# Reading mutations in a minibinder against a TonB C-terminal domain

The target is a TonB C-terminal domain-containing protein from Rhodothermales, and the sequence used may represent just one domain of it. Its binding site spans several strands, neighboring helices and loops.

Target sequence: MRPVLLALLFVPIVAAQTPSDPPPQADVEDDFWCYHEVQPDLVGGLAALQAAVAYPEDARAEGVEGQVIVQFLVEPDGSITEASVLRSPDERLSAAALHAVRQMTFTPGEQRGRPVVVRFAVPVTFRL

Starting minibinder, 64 residues: SRRYREVEIEIYRDGRARIIEGEYDDEEFEREAAEVIEIVREELRRERDYDYPYQIEFFLEVEA

Modelled complex:
Amino acid sequence: MRPVLLALLFVPIVAAQTPSDPPPQADVEDDFWCYHEVQPDLVGGLAALQAAVAYPEDARAEGVEGQVIVQFLVEPDGSITEASVLRSPDERLSAAALHAVRQMTFTPGEQRGRPVVVRFAVPVTFRL
Amino acid sequence: SRRYREVEIEIYRDGRARIIEGEYDDEEFEREAAEVIEIVREELRRERDYDYPYQIEFFLEVEA
């Protein structure tokens, strides 16, 4: 009962005039509906990424810590391309985060039933 | 002591950040997230050829 009145009354672009239910708000300015409807999901969950990141031994011994922000693309087949670092306190931490990310696979994101490219940023904090 | 946090944040080409899922009542996380969002916004301003937003779905912590 909850969504019927709101969906019909507050969507003036409603009624693409199709006989079946139109795609939910495909023509609406809502950002959620305008980009992708299915989010990519990390195969193996966040635990898989966490297990793949190793604190570099020499950085740990030197007391080096901080946050690395890795960016990359998730391709329509779920593979990762164009991995790079946006921010890092140390090149060894960067290498560890990149190595781990490059081992991952995502389920693809989808827009209108088709896989799409999605751009990710993942903050990885190394803490002693 | 959390080892990761799952969120769902989209950052768009015009600089808007939309939090689709995640906790916002933790001041430490809010500050960390705001810093990361701003870094991603600056990258988006430099890269005008990309048509898709950034996704931030988790913050990961690696302990020694």
């Amino acid at each position: 009962m909850r969504p019927v009145l709101l969906a019909l009354l507050f969507v003036p672009i409603v009624a693409a005039q199709t006989p079946s239910d139109p795609p939910p708000q495909a023509d609406v300015e809502d950002d959620f509906w305008c980009y992708h409807e299915v989010q990519p999901d990390l195969v193996g969950g966040l635990a898989a990424l966490q297990a793949a990141v190793a604190y570099p031994e020499d950085a740990r011994a030197e007391g080096v810590e901080g946050q690395v922000i890795v960016q990359f693309l998730v391709e329509p087949d779920g593979s990762i391309t164009e991995a790079s670092v946006l921010r890092s306190p140390d090149e060894r931490l960067s290498a560890a985060a990149l190595h781990a990310v490059r081992q991952m696979t995502f389920t693809p994101g989808e827009q209108r039933g088709r896989p799409v490219v999605v751009r990710f940023a993942v903050p990885v904090t190394f803490r002693l | 002591s959390r080892r990761y946090r799952e969120v769902e944040i989209e950052i768009y080409r015009d600089g808007r950040a939309r939090i689709i899922e995640g906790e916002y009542d933790d001041e430490e996380f809010e500050r960390e997230a705001a810093e990361v969002i701003e870094i991603v916004r600056e990258e988006l301003r430099r890269e005008r050829d990309y048509d898709y937003p950034y996704q931030i779905e988790f913050f990961l912590e690696v302990e020694a």

All structures and binding effects described here were computed, not measured. Each variant was built on the best design so far and compared with it. Mutations always refer to the binder.

## 1. Y4->V + E43->N

With Y4->V in a loop and E43->N in the helix, expected binding was about unchanged. V4 kept target L46 and added Q50, while N43 kept target L86 and hydrogen-bonded to Q71. The pose shifted and other contacts disappeared, perhaps offsetting these gains. Neither mutation was kept.

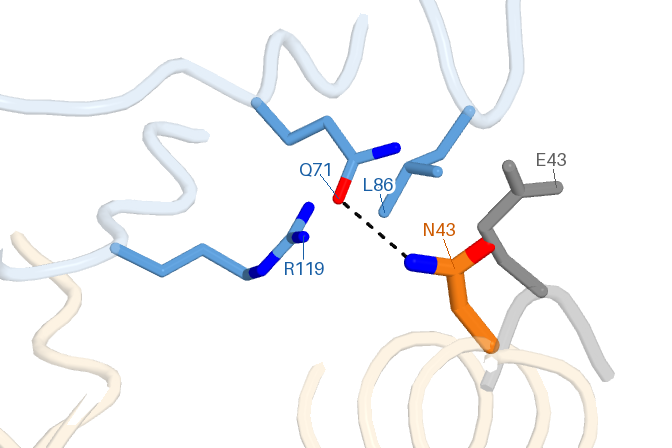
E43->N beside target Q71, L86 and R119, with the old side chain gray, the new one orange and target residues blue. Only one of the repeated predictions is pictured each time, with dashes for its possible hydrogen bonds; the discussion ignores those that don't recur across predictions.

## 2. R18->V

R18->V, in the second strand, was expected to bind about equally well. Neither side chain held a steady contact with the target, which may explain the indifference. Arginine stayed.

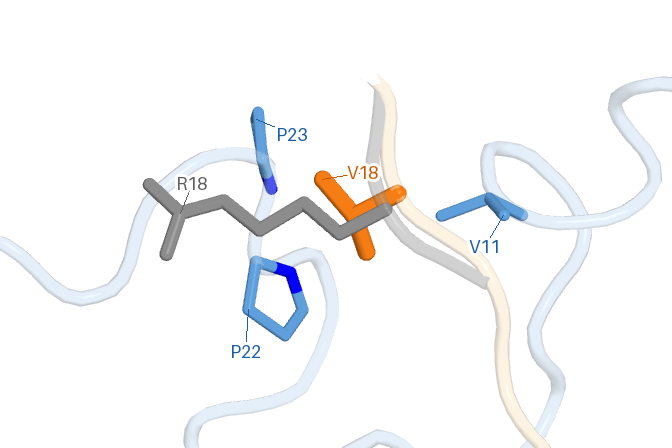
R18->V with target V11, P22 and P23, the old binder overlaid on the new pose.

## 3. L60->K

L60->K, in the fourth strand, gave a variant expected to be a weaker binder. Leucine had nestled against target L49, Q50 and V124, its backbone pairing with P123 and T125. Lysine only grazed target V4, in a different pose. A charge probably suited this largely nonpolar pocket poorly.

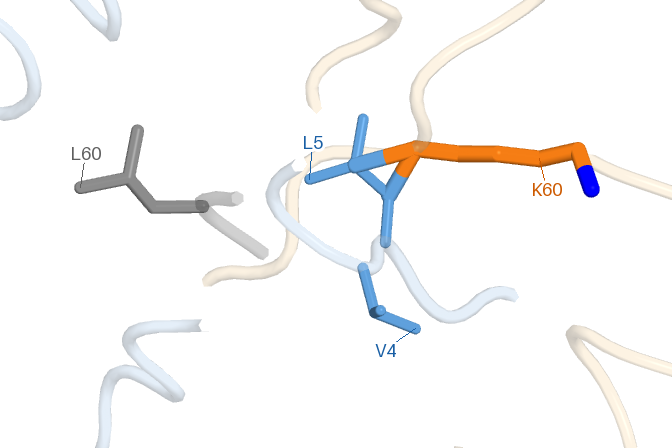
L60->K with target V4 and L5, the old binder overlaid on the new pose.

## 4. D51->F

The loop mutation D51->F left predicted binding much the same and was dropped. Aspartate had brushed target Y35, and phenylalanine found no lasting partner in a shifted pose. The added hydrophobic surface apparently had nothing to cover.

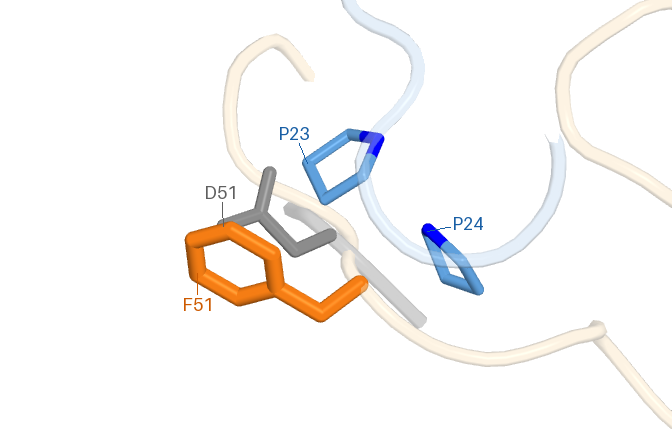
D51->F with target P23 and P24.

## 5. E10->M + Y12->I

A weaker binder was expected from E10->M + Y12->I, both in the first strand. E10 had lightly touched target H36 and Q39, and Y12 target D31 and F32. The variant had no reliable pose, so contacts could not explain the decline or assign it to either mutation.

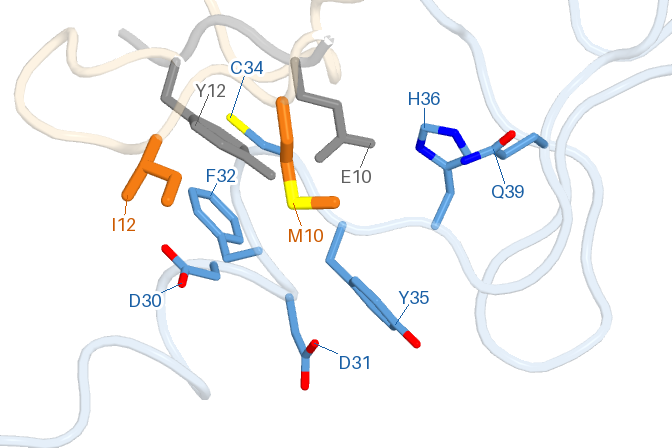
E10->M + Y12->I with target D31, F32, H36 and Q39.

## 6. V40->F

V40->F, in the helix, was expected to weaken binding. Valine had barely reached target L86 and A121, whereas phenylalanine pressed against both and I69. However, the pose moved, binder Y52 and P53 left target Y35, and binder Y54 lost its hydrogen bond to target R119. The ring may have been too bulky.

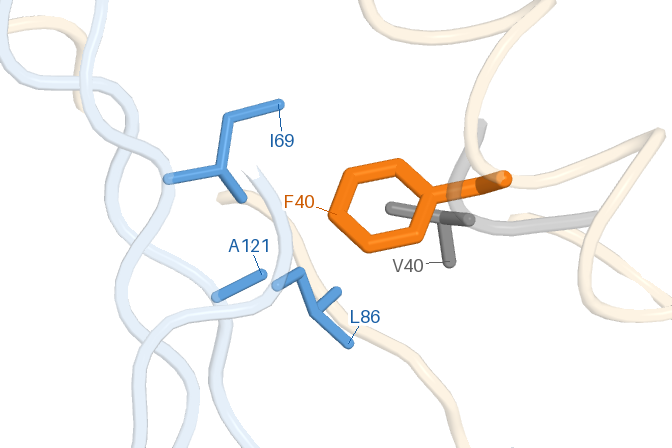
V40->F with target I69, L86 and A121.

## 7. E57->L

E57->L, in the third strand, was expected to be a far stronger binder. Glutamate had rested on target F120, and leucine contacted both F120 and F106. Burying a carboxylate among aromatic rings is costly, so a hydrophobic replacement plausibly fitted much better, even though a shift in pose cost some peripheral contacts. This became the best design so far.

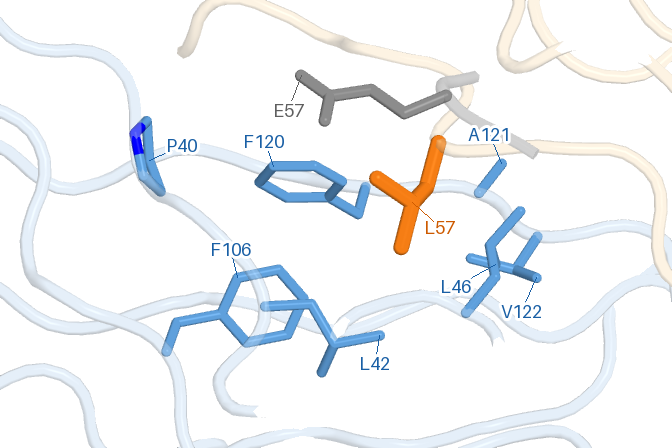
E57->L with target F106, F120 and V122.

## 8. E43->P + L60->V

Combining E43->P in the helix with L60->V in the fourth strand produced a variant expected to bind more weakly. P43 retained only slight contact with target L86 and Q71, and V60 lost leucine's packing and backbone hydrogen bonds. Proline can disrupt a helix and valine may underfill the pocket, so either could have been responsible.

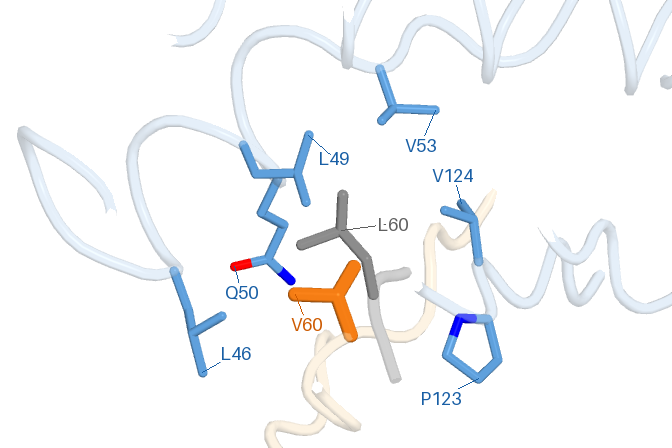
L60->V with target L49, Q50, P123 and V124.

## 9. Y4->R + Y12->R

Y4->R + Y12->R, in a loop and the first strand, made little difference to expected binding. Position 4 had no steady contact before or after. R12 replaced a glancing touch on target W33 with a salt bridge to D31, which may have been too exposed to add much. The pair was set aside.

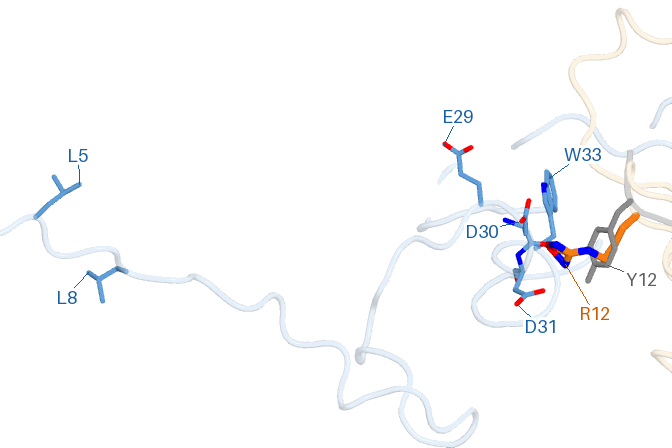
Y12->R with target E29, D30, D31 and W33.

## 10. Y12->R

Alone, Y12->R was also expected to be neither a stronger nor a weaker binder. Tyrosine had skimmed target W33, and arginine merely skimmed D30 and W33, this time without a salt bridge. It was not adopted here.

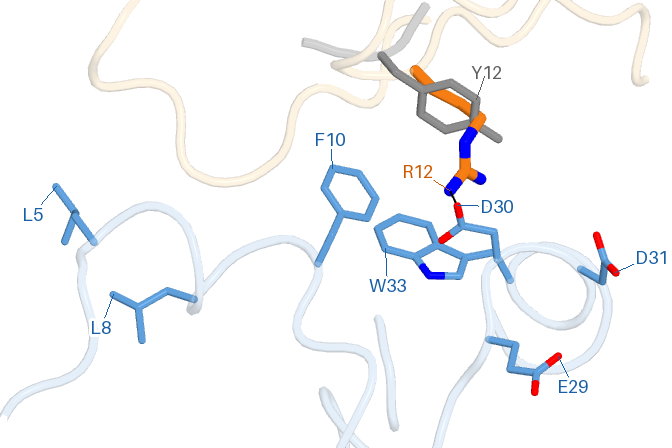
Y12->R with target D30, D31 and W33.

## 11. F59->L

For F59->L, in the fourth strand, the expectation was a weaker binder. Both side chains lay against target P123, although binder E32 lost its hydrogen bond to target Q67. Aromatic rings stack well on proline, a possible explanation that the contacts alone did not establish.

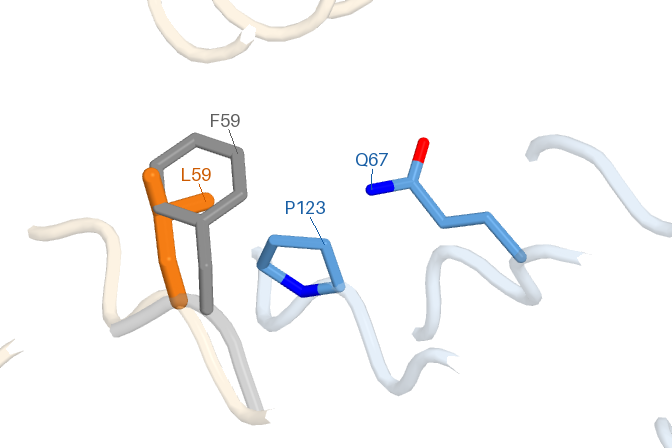
F59->L with target Q67 and P123.

## 12. E8->R + Y12->R

E8->R + Y12->R, both in the first strand, yielded a variant expected to be a stronger binder. E8 had scarcely touched target Q39. R8 packed against it, hydrogen-bonded to the backbone of target P40 and formed a salt bridge with D41. R12 traded its brush with target W33 for a salt bridge to E29.

Since Y12->R alone had been neutral, the charge reversal at position 8 probably drove the gain, though the two might have cooperated. Both were carried forward.

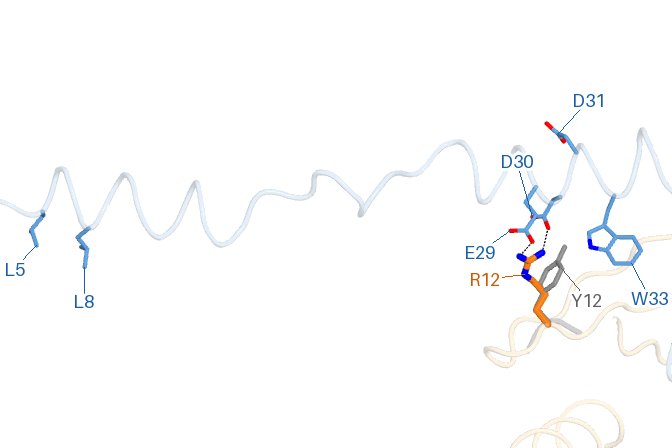
Y12->R with target E29, D30, D31 and W33.

## 13. I39->E

The helix mutation I39->E was expected to give a weaker binder. Isoleucine had covered target I69, L86 and R87. Glutamate formed a salt bridge with R87 and kept I69, but lost L86 as the pose shifted. The ion pair apparently could not replace the hydrophobic packing.

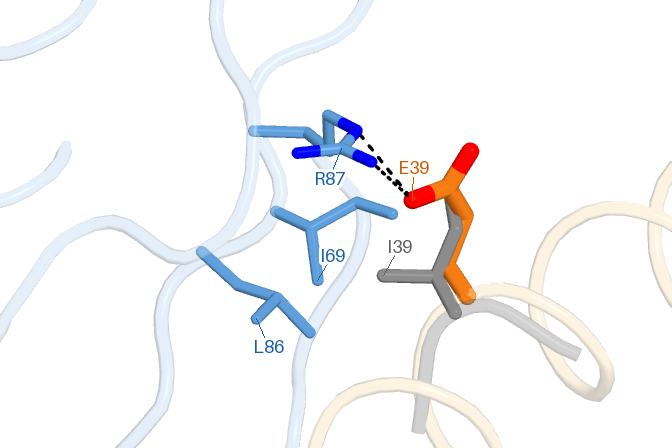
I39->E with target I69, L86 and R87.

## 14. F58->L

Expected binding weakened with F58->L, in the loop between the third and fourth strands. Leucine preserved phenylalanine's contact with target L46 and added V122, while binder E61 lost a backbone hydrogen bond to target Q50. These changes offered no clear explanation, though the larger ring may have filled the space better.

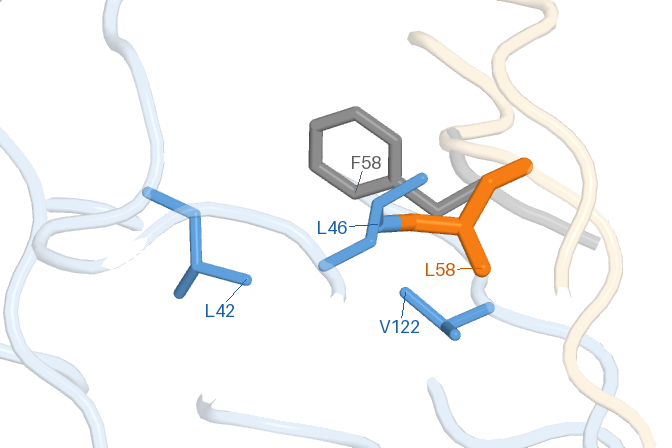
F58->L with target L42, L46 and V122.

## 15. Y52->E

Y52->E, in the loop before the third strand, was expected to be a stronger binder. Glutamate kept tyrosine's contacts with target L73, V117 and R119 and added a salt bridge to R119. Binder Y50 also gained a hydrogen bond to target Q71. Unlike at position 39, the charge came without sacrificing packing partners, which probably helped. This became the best design so far.

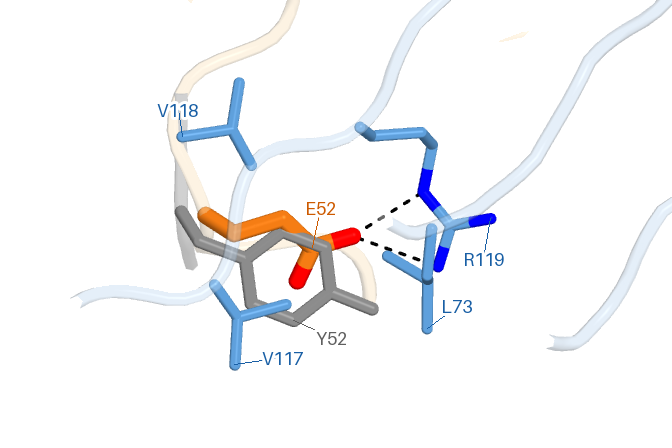
Y52->E with target L73, V117 and R119.

## 16. P53->I

In the same loop, P53->I made for a weaker expected binder. Isoleucine maintained the backbone hydrogen bond to target R119 and added packing on V118, but binder Y50 lost hold of target Q71. Proline's rigidity may have helped organize the loop.

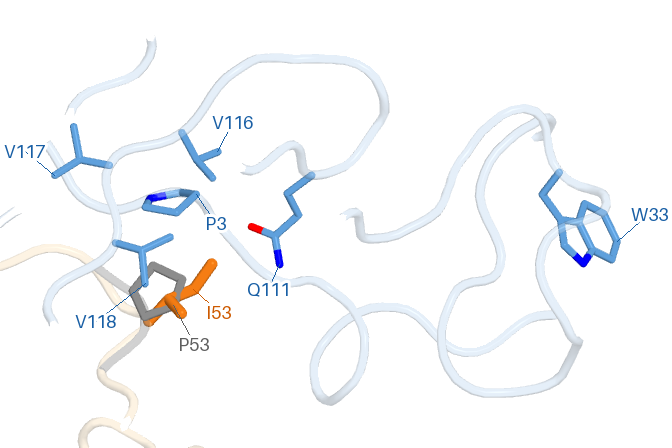
P53->I with target V117 and V118.

## 17. I56->F + F59->N

I56->F + F59->N, in the third and fourth strands, was expected to be a far weaker binder. Both original residues had packed against target P123. In a shifted pose, F56 instead met target Q39, P40, V118 and F120, while N59 hardly touched L46 and P123. Uncovering P123 was a likely cost, but the two mutations' effects could not be separated.

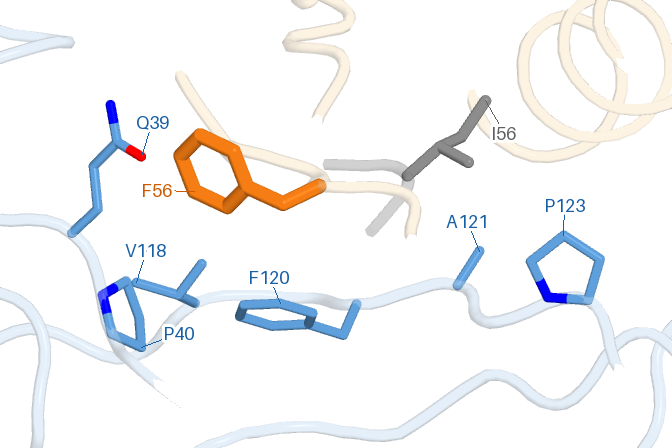
I56->F with target Q39, P40, V118, F120 and P123.

## 18. Y50->Q + E52->I

The loop pair Y50->Q + E52->I was expected to bind more weakly. Q50 lost tyrosine's hydrogen bond to target Q71 and its packing on Q71 and R119. I52 kept its neighbors and added target V118, but could not form the R119 salt bridge. Either loss might have mattered.

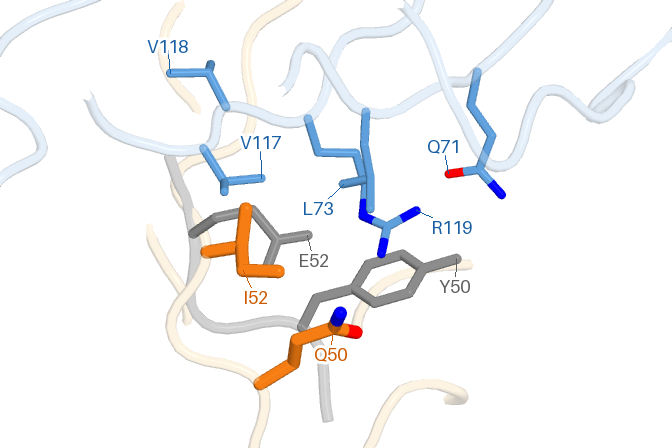
Y50->Q + E52->I with target Q71, L73, V117 and R119.

## What this target wants from a binder

The best design overall, variant 15, carried E8->R + Y12->R + Y52->E + E57->L and was expected to be a far stronger binder than the starting design.

Final sequence: SRRYREVRIEIRRDGRARIIEGEYDDEEFEREAAEVIEIVREELRRERDYDEPYQILFFLEVEA

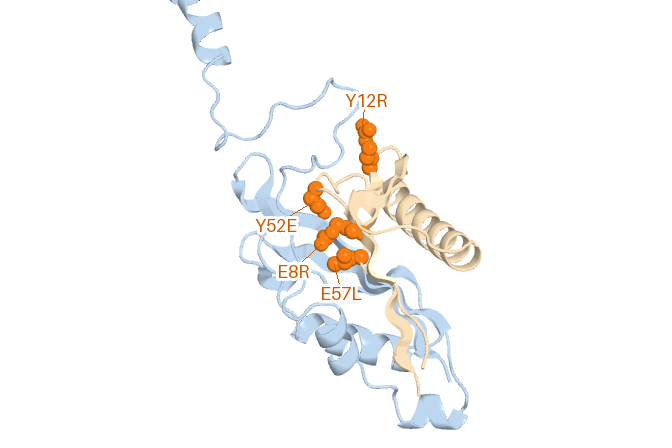
The final complex, with the target pale blue, the binder pale orange and side chains differing from the start as orange spheres.

The predictions favor a binder whose backbone pairs with the target from R119 to R127, using binder positions 53, 55, 57, 60, 62 and 64, with hydrophobic side chains alongside. Leucine at 57, against target F106 and F120, brought the largest predicted gain. Also favored are leucine at 60 beside target L49 and V124, phenylalanine at 58 on target L46, phenylalanine at 59 on target P123, and isoleucine at 39 on target I69 and L86.

Around this core, the predictions favor complementary charges: glutamate at 52 facing target R119 and probably arginine at 8 facing target D41. Proline at 53 is worth keeping, as are, on evidence from paired mutations only, Y50 and I56.

They argue against charges at 39, 57 or 60, a bulky ring at 40, and shrinking the rings at 58 or 59. An extra contact or salt bridge alone did not guarantee better predicted binding, especially when existing packing was disturbed.